# Fitting a helical minibinder to a DUF4174 domain

A leucine that follows a proline on a surface loop was the most distinctive residue of this site on a bacterial DUF4174 domain-containing protein. Beside it lay a hydrophobic patch and several acidic side chains. All structures and binding effects described here were computed, not measured.

Target sequence: MFKRVFHLWLGLLAIAPPVLAGETLDIWRSDPTHIFDAKEVELSDVIWTARPWVVFADSPLDPTFTQQMALLQAEIAVLQERDVMIVVDTDPEAQSNLRKTLHPKGFNWVLIGKDGKIKLRKPFAWDMRELSRVIDKMPIRQREMSKP

Starting binder, 71 residues: SSWAQALLNRLRAELIPELRAQENAEESAEARRARRARSNRIGILLFRAQQYLNRGDEEAAMATIEELRSA

Co-folded model of the target and the binder:
């Protein structure tokens, strides 16, 4: 005769724990090149501090995503100099809060300013120097560079 | 080091074909969700390990490689 113990808690293993606001910024400040999972980032936690660059794809095997990440890894210092926080999401079914807010389709990246506003989005891979040129025209970035 | 980079290269060569083959497999909705979550995690860990190696942080790179082995 078998005693069966029901473990109702096993069905909750799919819940990813949220990263605390201070923890996300601490990780990023100690390693500005850290690649965040979208589930680890809340936009309200990093406003006025970082420029989130969120790269979405339907799979990590997407050729455009692979190309984009190679371009990133070749020139990552360009983004580090501009307070860019790198965020990746290749699981559309997880329905991260960033997906719910930004509504990407397929491969898409979104650049968000320090003011929390969307500045640019593209459905194709982009060179990090092209991205840096867009950032350098932002008013907050020009003040950081001490430009009148 | 070249040793940690060689380990990462071997893991990548093993994992990417596995993930690609699984993308075309017939599966339940539950199995698909689990597969996609694992694929996303593996993709992120591969990039993190490479960044650690690129800046010479072998301790962090090897810790990340061990996470990949258990993925």
């Amino acid at each position: 005769m078998f005693k069966r113990v029901f473990h109702l808690w096993l069905g909750l293993l799919a819940i990813a724990p949220p990263v605390l606001a201070g923890e996300t910024l601490d990780i990023w400040r100690s390693d500005p090149t850290h690649i965040f999972d979208a589930k680890e980032v809340e936009l309200s936690d990093v406003i006025w501090t970082a420029r989130p660059w969120v790269v979405f794809a339907d799979s990590p095997l997407d050729p455009t995503f692979t190309q984009q990440m190679a371009l990133l890894q070749a020139e990552i210092a360009v983004l580090q100099e501009r307070d860019v926080m790198i965020v990746v999401d290749t699981d559309p079914e997880a329905q991260s809060n960033l997906r719910k807010t930004l509504h990407p389709k397929g491969f898409n990246w979104v650049l968000i300013g320090k003011d929390g506003k969307i500045k640019l989005r593209k459905p194709f891979a982009w060179d990090m120097r092209e991205l840096s040129r867009v950032i350098d025209k932002m008013p907050i970035r020009q003040r950081e560079m001490s430009k009148p | 080091s070249s040793w940690a980079q060689a380990l990462l290269n071997r893991l990548r060569a093993e994992l990417i074909p596995e993930l690609r083959a699984q993308e075309n497999a017939e599966e339940s909705a539950e199995a698909r969700r689990a597969r996609r979550a694992r694929s996303n995690r593996i993709g992120i860990l591969l990039f993190r390990a490479q960044q650690y190696l690129n800046r010479g942080d072998e301790e962090a790179a090897m810790a990340t490689i061990e996470e990949l082995r258990s993925a």

The binder's first helix met that leucine, target L61, while its second helix ran across the rest of the site. Each design was made from, and compared with, the best binder so far, called the reference. Edited positions always belong to the binder.

## 1. Positions 16, 19, 32 and 36

The edits were I to F at position 16, L to E at 19, R to K at 32 and R to E at 36. I16 had rested against target L61, L19 had grazed it, and both arginines had formed salt bridges with target E93.

Predicted binding was greatly reduced. F16 reached target P60 and L61, but the salt bridges disappeared, as did the contacts of binder R20 and E23. Placing an acid beside target E93 probably contributed, though no edit was tested alone.

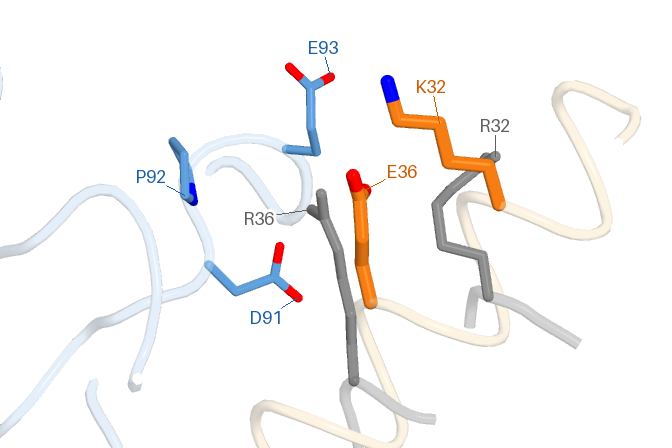
R to E at position 36 and R to K at 32 near target D91, P92 and E93, with old side chains gray, new ones orange and target residues blue. Only one of the repeated predictions is pictured each time, with dashes for its possible hydrogen bonds; the discussion ignores those that don't recur across predictions.

## 2. Positions 20, 33, 40 and 48

This design combined R to L at position 20 with R to Y at 33, N to Y at 40 and R to Y at 48. R20 had touched target L61, and R33 had brushed target E93. N40 had hydrogen-bonded to target D37 and T90, while R48 had bound the target's I35 backbone and E40 side chain.

Predicted affinity decreased sharply, and the binder could not be placed reliably. Bulky rings may have fitted poorly where polar side chains had met an acidic surface.

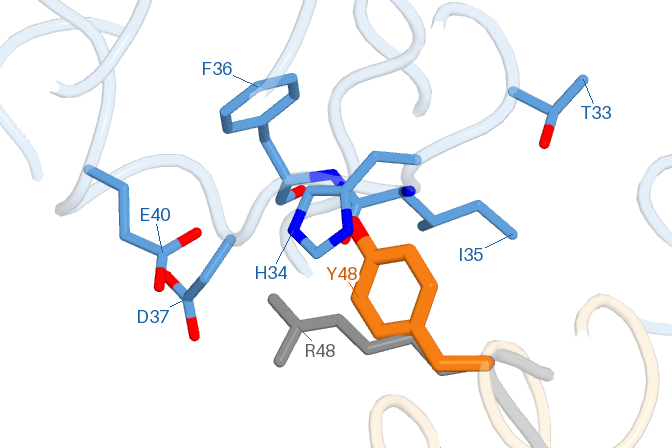
R to Y at position 48, overlaid on the reference's pose near target H34, I35 and E40.

## 3. Position 40

The only edit was N to S at position 40, where asparagine had also lain against target T90 and D91.

Predicted binding was unchanged. Serine kept just a hydrogen bond to target T90, suggesting that asparagine's wider network was dispensable.

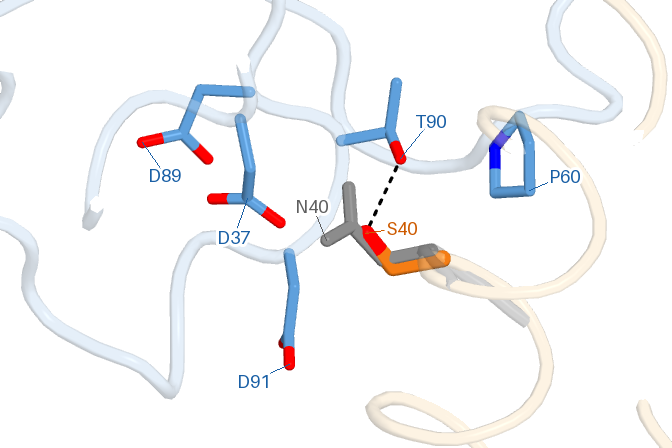
N to S at position 40 near target D37, T90 and D91.

## 4. Positions 20, 23, 32 and 55

The edits were R to A at position 20, E to Q at 23, R to D at 32 and R to K at 55. R20 and E23 had leaned on target L61, with E23 also hydrogen-bonding to target S59. R32 and R55 had paired with target E93 and D31, respectively.

The combination was predicted to impair binding severely. Q23 and K55 preserved their polar links, but packing on target L61 thinned and D32 made no lasting contact. Lost packing and charge repulsion were both plausible causes.

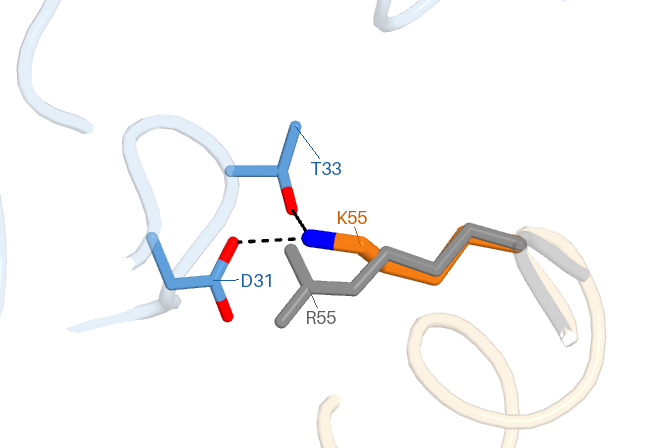
R to K at position 55 near target D31 and T33, with the old binder overlaid on the new pose.

## 5. Position 55

Here R to K at position 55, the partner of target D31, was made alone.

Predicted affinity stayed about level. Lysine kept the salt bridge and added a hydrogen bond to target T33. Either positive side chain seemed adequate, which pointed to the other edits as the problem in design 4.

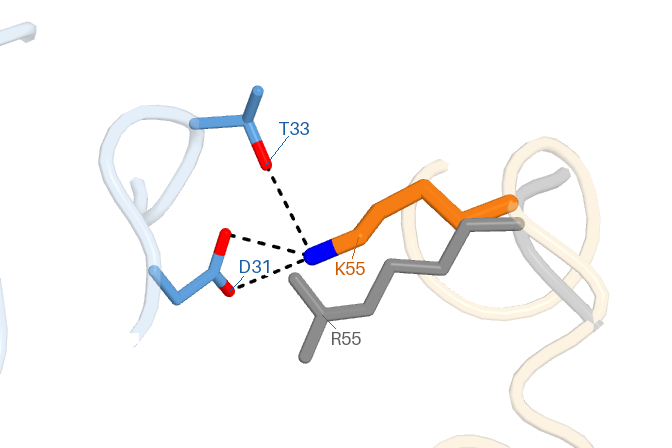
R to K at position 55 beside target D31 and T33.

## 6. Positions 47, 48, 50 and 51

This design made the edits F to H at position 47, R to H at 48, Q to V at 50 and Q to H at 51. F47 had nestled among target I35, F65, M69 and Q73, and R48 had bridged to target E40. Q50 had skimmed target Q73, and Q51 had touched target I76.

Predicted binding was much reduced, with no dependable binding arrangement. Histidine is more polar than phenylalanine and usually lacks arginine's charge, so packing and ion pairing may both have suffered.

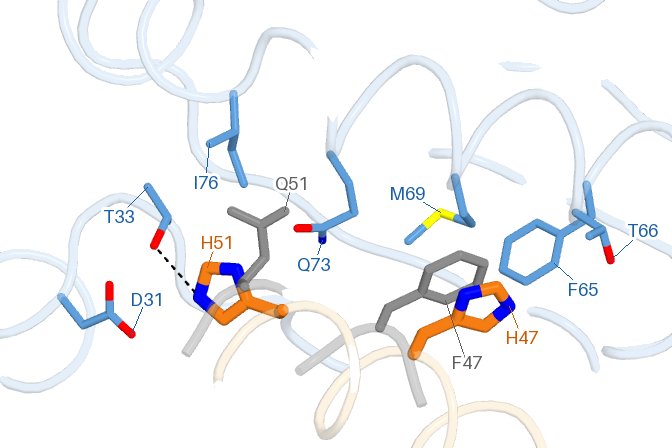
F to H at position 47 and Q to H at 51 near target F65, M69, Q73 and I76.

## 7. Positions 19, 32, 47 and 48

The edits were L to G at position 19, R to S at 32, F to W at 47 and R to N at 48. The old residues had, in order, grazed target L61, paired with target E93, covered the hydrophobic patch and bound target I35 and E40.

Predicted binding was essentially unchanged. W47 lay against target M69, A70 and Q73, and N48 retained the hydrogen bond to the target's I35 backbone. The salt bridges from positions 32 and 48 thus appeared nonessential, although new bonds from binder Y52 to target D31 and H34 may have compensated.

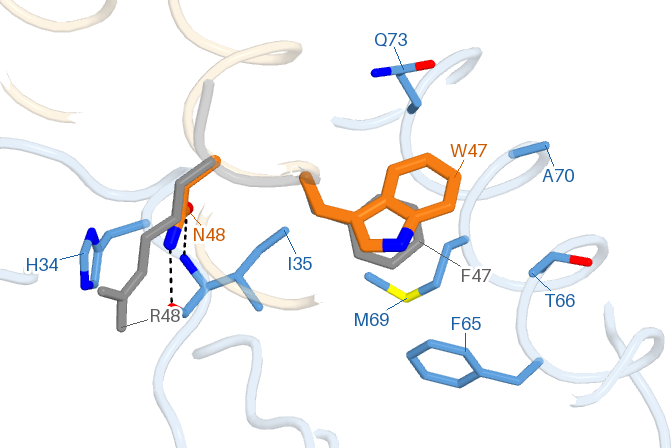
F to W at position 47 and R to N at 48 near target I35, M69, A70 and Q73.

## 8. Position 40

The edit N to Q at position 40 lengthened the amide that had bonded to target D37 and T90.

Predicted affinity held steady. Glutamine kept those partners and also bonded to the target's D91 backbone. As with serine, the extent of this polar network seemed to matter little.

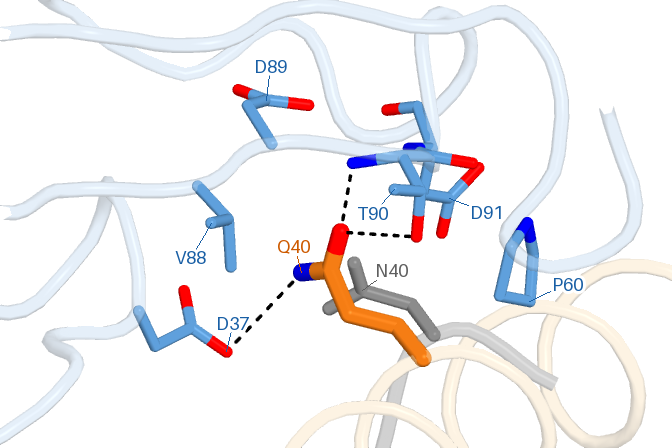
N to Q at position 40 near target D37, D89, T90 and D91.

## 9. Position 23

The edit was E to L at position 23, where glutamate had bonded to target S59 and rested on target L61.

It was predicted to impair binding. Leucine could not form the hydrogen bond and only brushed target L61, so a polar group probably suited this spot better.

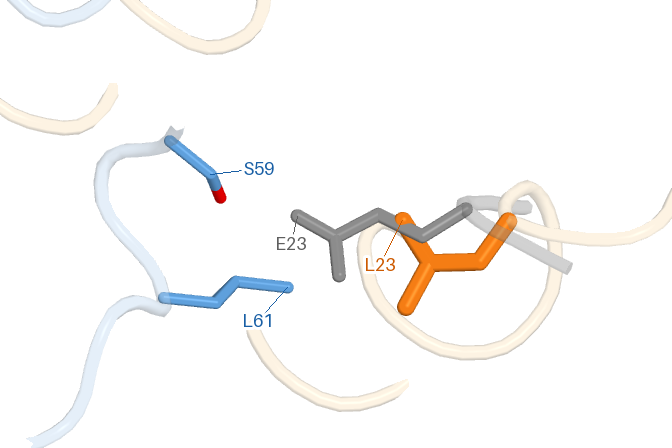
E to L at position 23 beside target S59 and L61.

## 10. Positions 32, 39, 43 and 47

This design combined R to S at position 32, S to A at 39, G to Q at 43 and F to Y at 47. R32 had paired with target E93, S39 had touched target P60, G43 had barely reached that proline, and F47 had covered the hydrophobic patch.

Predicted affinity decreased. Q43 bonded to the target's P60 backbone, but binder N40 loosened against target T90, and Y47 no longer touched target I35. Added bulk at 43 or the hydroxyl at 47 may have disturbed the fit.

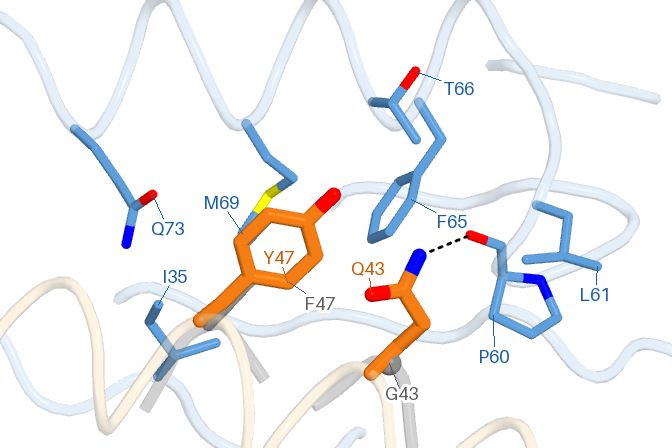
F to Y at position 47 and G to Q at 43 near target P60, F65 and M69.

## 11. Position 39

The edit S to V at position 39 replaced a residue lying against target P60.

Predicted binding was about the same. Valine also packed on the proline, suggesting that no hydroxyl was needed. Binder E23 lost its contacts without an evident penalty.

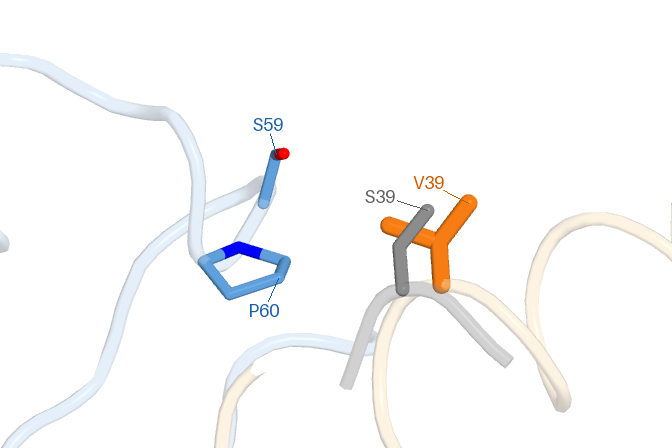
S to V at position 39 beside target S59 and P60.

## 12. Position 23

The edit E to M at position 23 put a flexible, nonpolar chain where glutamate had met target S59 and L61.

Predicted binding was reduced. Methionine packed on target L61, but the hydrogen bond was gone and binder R20 lost its contact. Both nonpolar replacements therefore argued for polarity here. The bond to target S59 was not a full explanation, since designs 7 and 11 also lacked it.

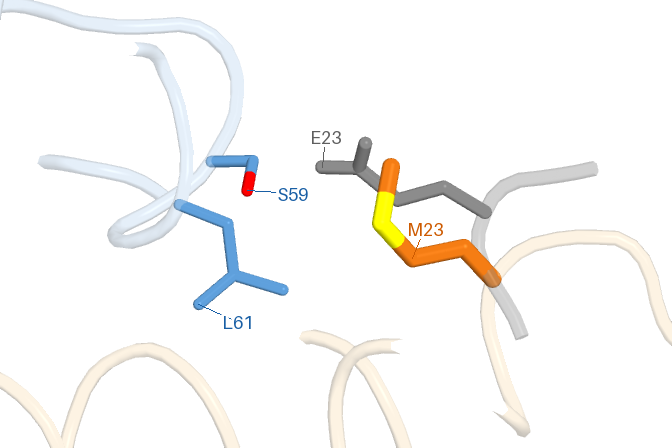
E to M at position 23 beside target S59 and L61.

## 13. Position 51

The edit was Q to T at position 51, where glutamine had lain against target I76.

It was predicted to improve binding. Threonine hydrogen-bonded to target Q73, as did binder N54. The shorter side chain probably allowed a better polar fit around that glutamine. This design became the reference.

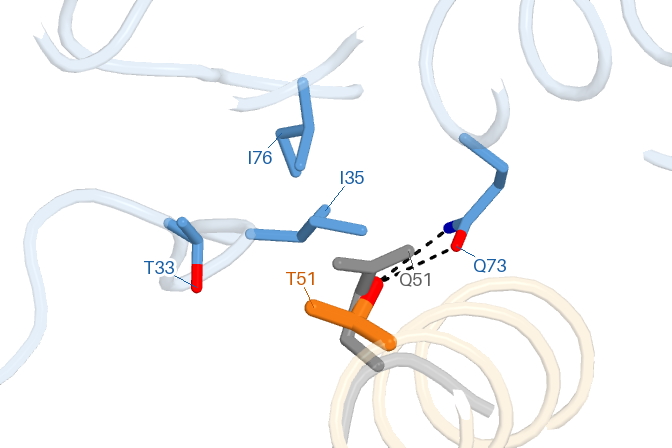
Q to T at position 51 near target Q73 and I76.

## 14. Positions 25, 33, 39 and 40

The edits were A to Q at position 25, R to K at 33, S to A at 39 and N to S at 40. A25, in a loop, had made no stable contact, and R33 had grazed target E93. S39 had touched target P60, and N40 had bonded to target D37 and T90.

Predicted affinity increased, and all four edits were carried into the new reference. A39 still touched target P60 and S40 bonded to target T90, while Q25 and K33 added no contacts. The contacts did not explain the gain, and serine at 40 had earlier been neutral alone.

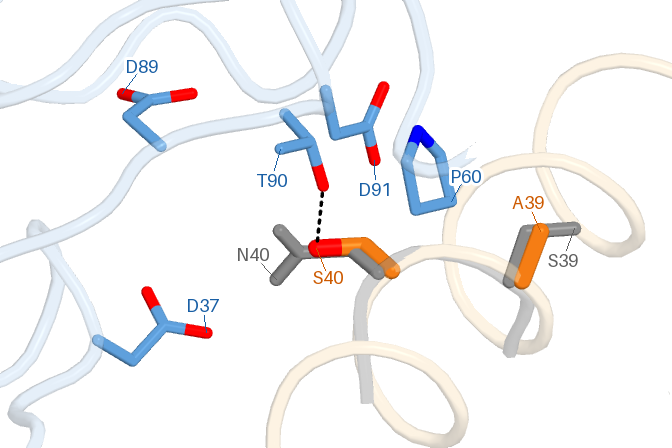
N to S at position 40 and S to A at 39 near target P60, T90 and D91.

## 15. Positions 33, 40, 41 and 47

The edits were K to D at position 33, S to L at 40, R to V at 41 and F to K at 47. K33 had brushed target E93, S40 had bonded to target T90, R41 had lacked a steady partner, and F47 had packed on target F65 and M69.

Predicted binding was drastically reduced, and the binder's placement became uncertain. A charge in the hydrophobic patch was a likely cause, though leucine at 40 or aspartate at 33 could have shared the blame.

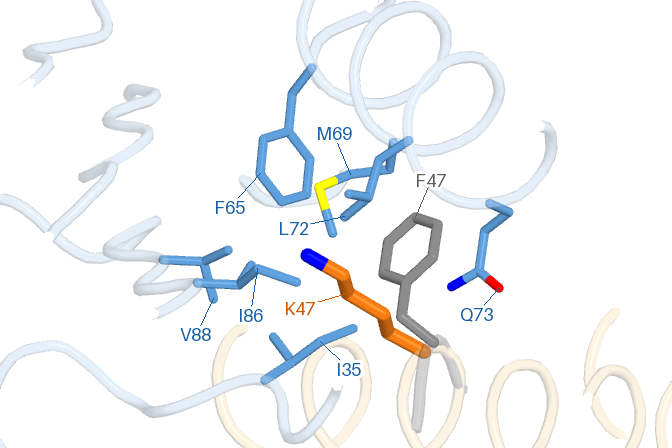
F to K at position 47, overlaid on the reference's pose near target I35, F65 and M69.

## 16. Position 44

The edit was I to L at position 44, where isoleucine had packed against target D37 and V88.

Predicted binding was unchanged. Leucine traded target V88 for I35, apparently an even exchange, and the reference was retained.

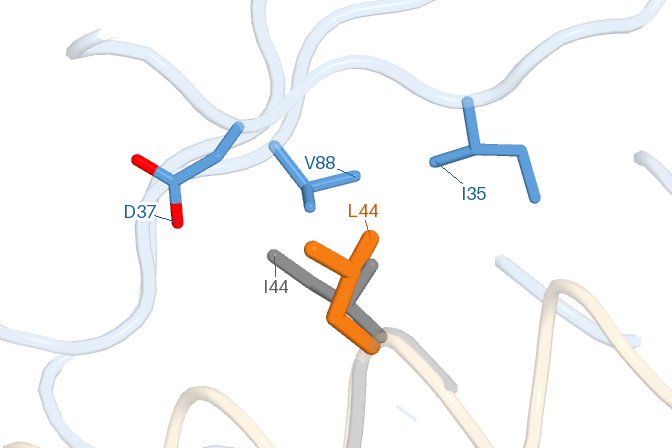
I to L at position 44 near target I35, D37 and V88.

## The final binder and what the predictions favor

The best binder was design 14, which included threonine at 51 from design 13. Its interface was modelled with confidence, and it was predicted to bind better than the start.

Final sequence: SSWAQALLNRLRAELIPELRAQENQEESAEARKARRARASRIGILLFRAQTYLNRGDEEAAMATIEELRSA

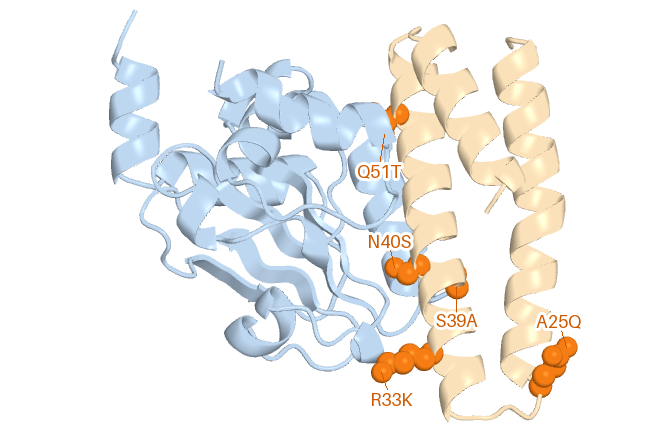
The final complex, with the target pale blue, the binder pale orange and side chains that differ from the start shown as orange spheres.

The predictions favored a large hydrophobic ring at binder position 47 over target F65 and M69, with isoleucine or leucine at 44. Next to these, threonine at 51, bonding to target Q73, was the only edit predicted to improve binding by itself. Binder I16, L19 and R20 covered target L61, and glutamate was preferred at 23. Position 39 accepted serine, alanine or valine, and position 40 a small or medium polar residue.

Positive side chains at binder positions 32, 36, 48 and 55 complemented the target's acids, although those at 32 and 48 could be replaced in one combination. The predictions disfavored nonpolar residues at 23. On weaker evidence from combined edits, they also argued against acids facing target E93, bulky hydrophobic residues at 40, and polar or charged side chains at 47.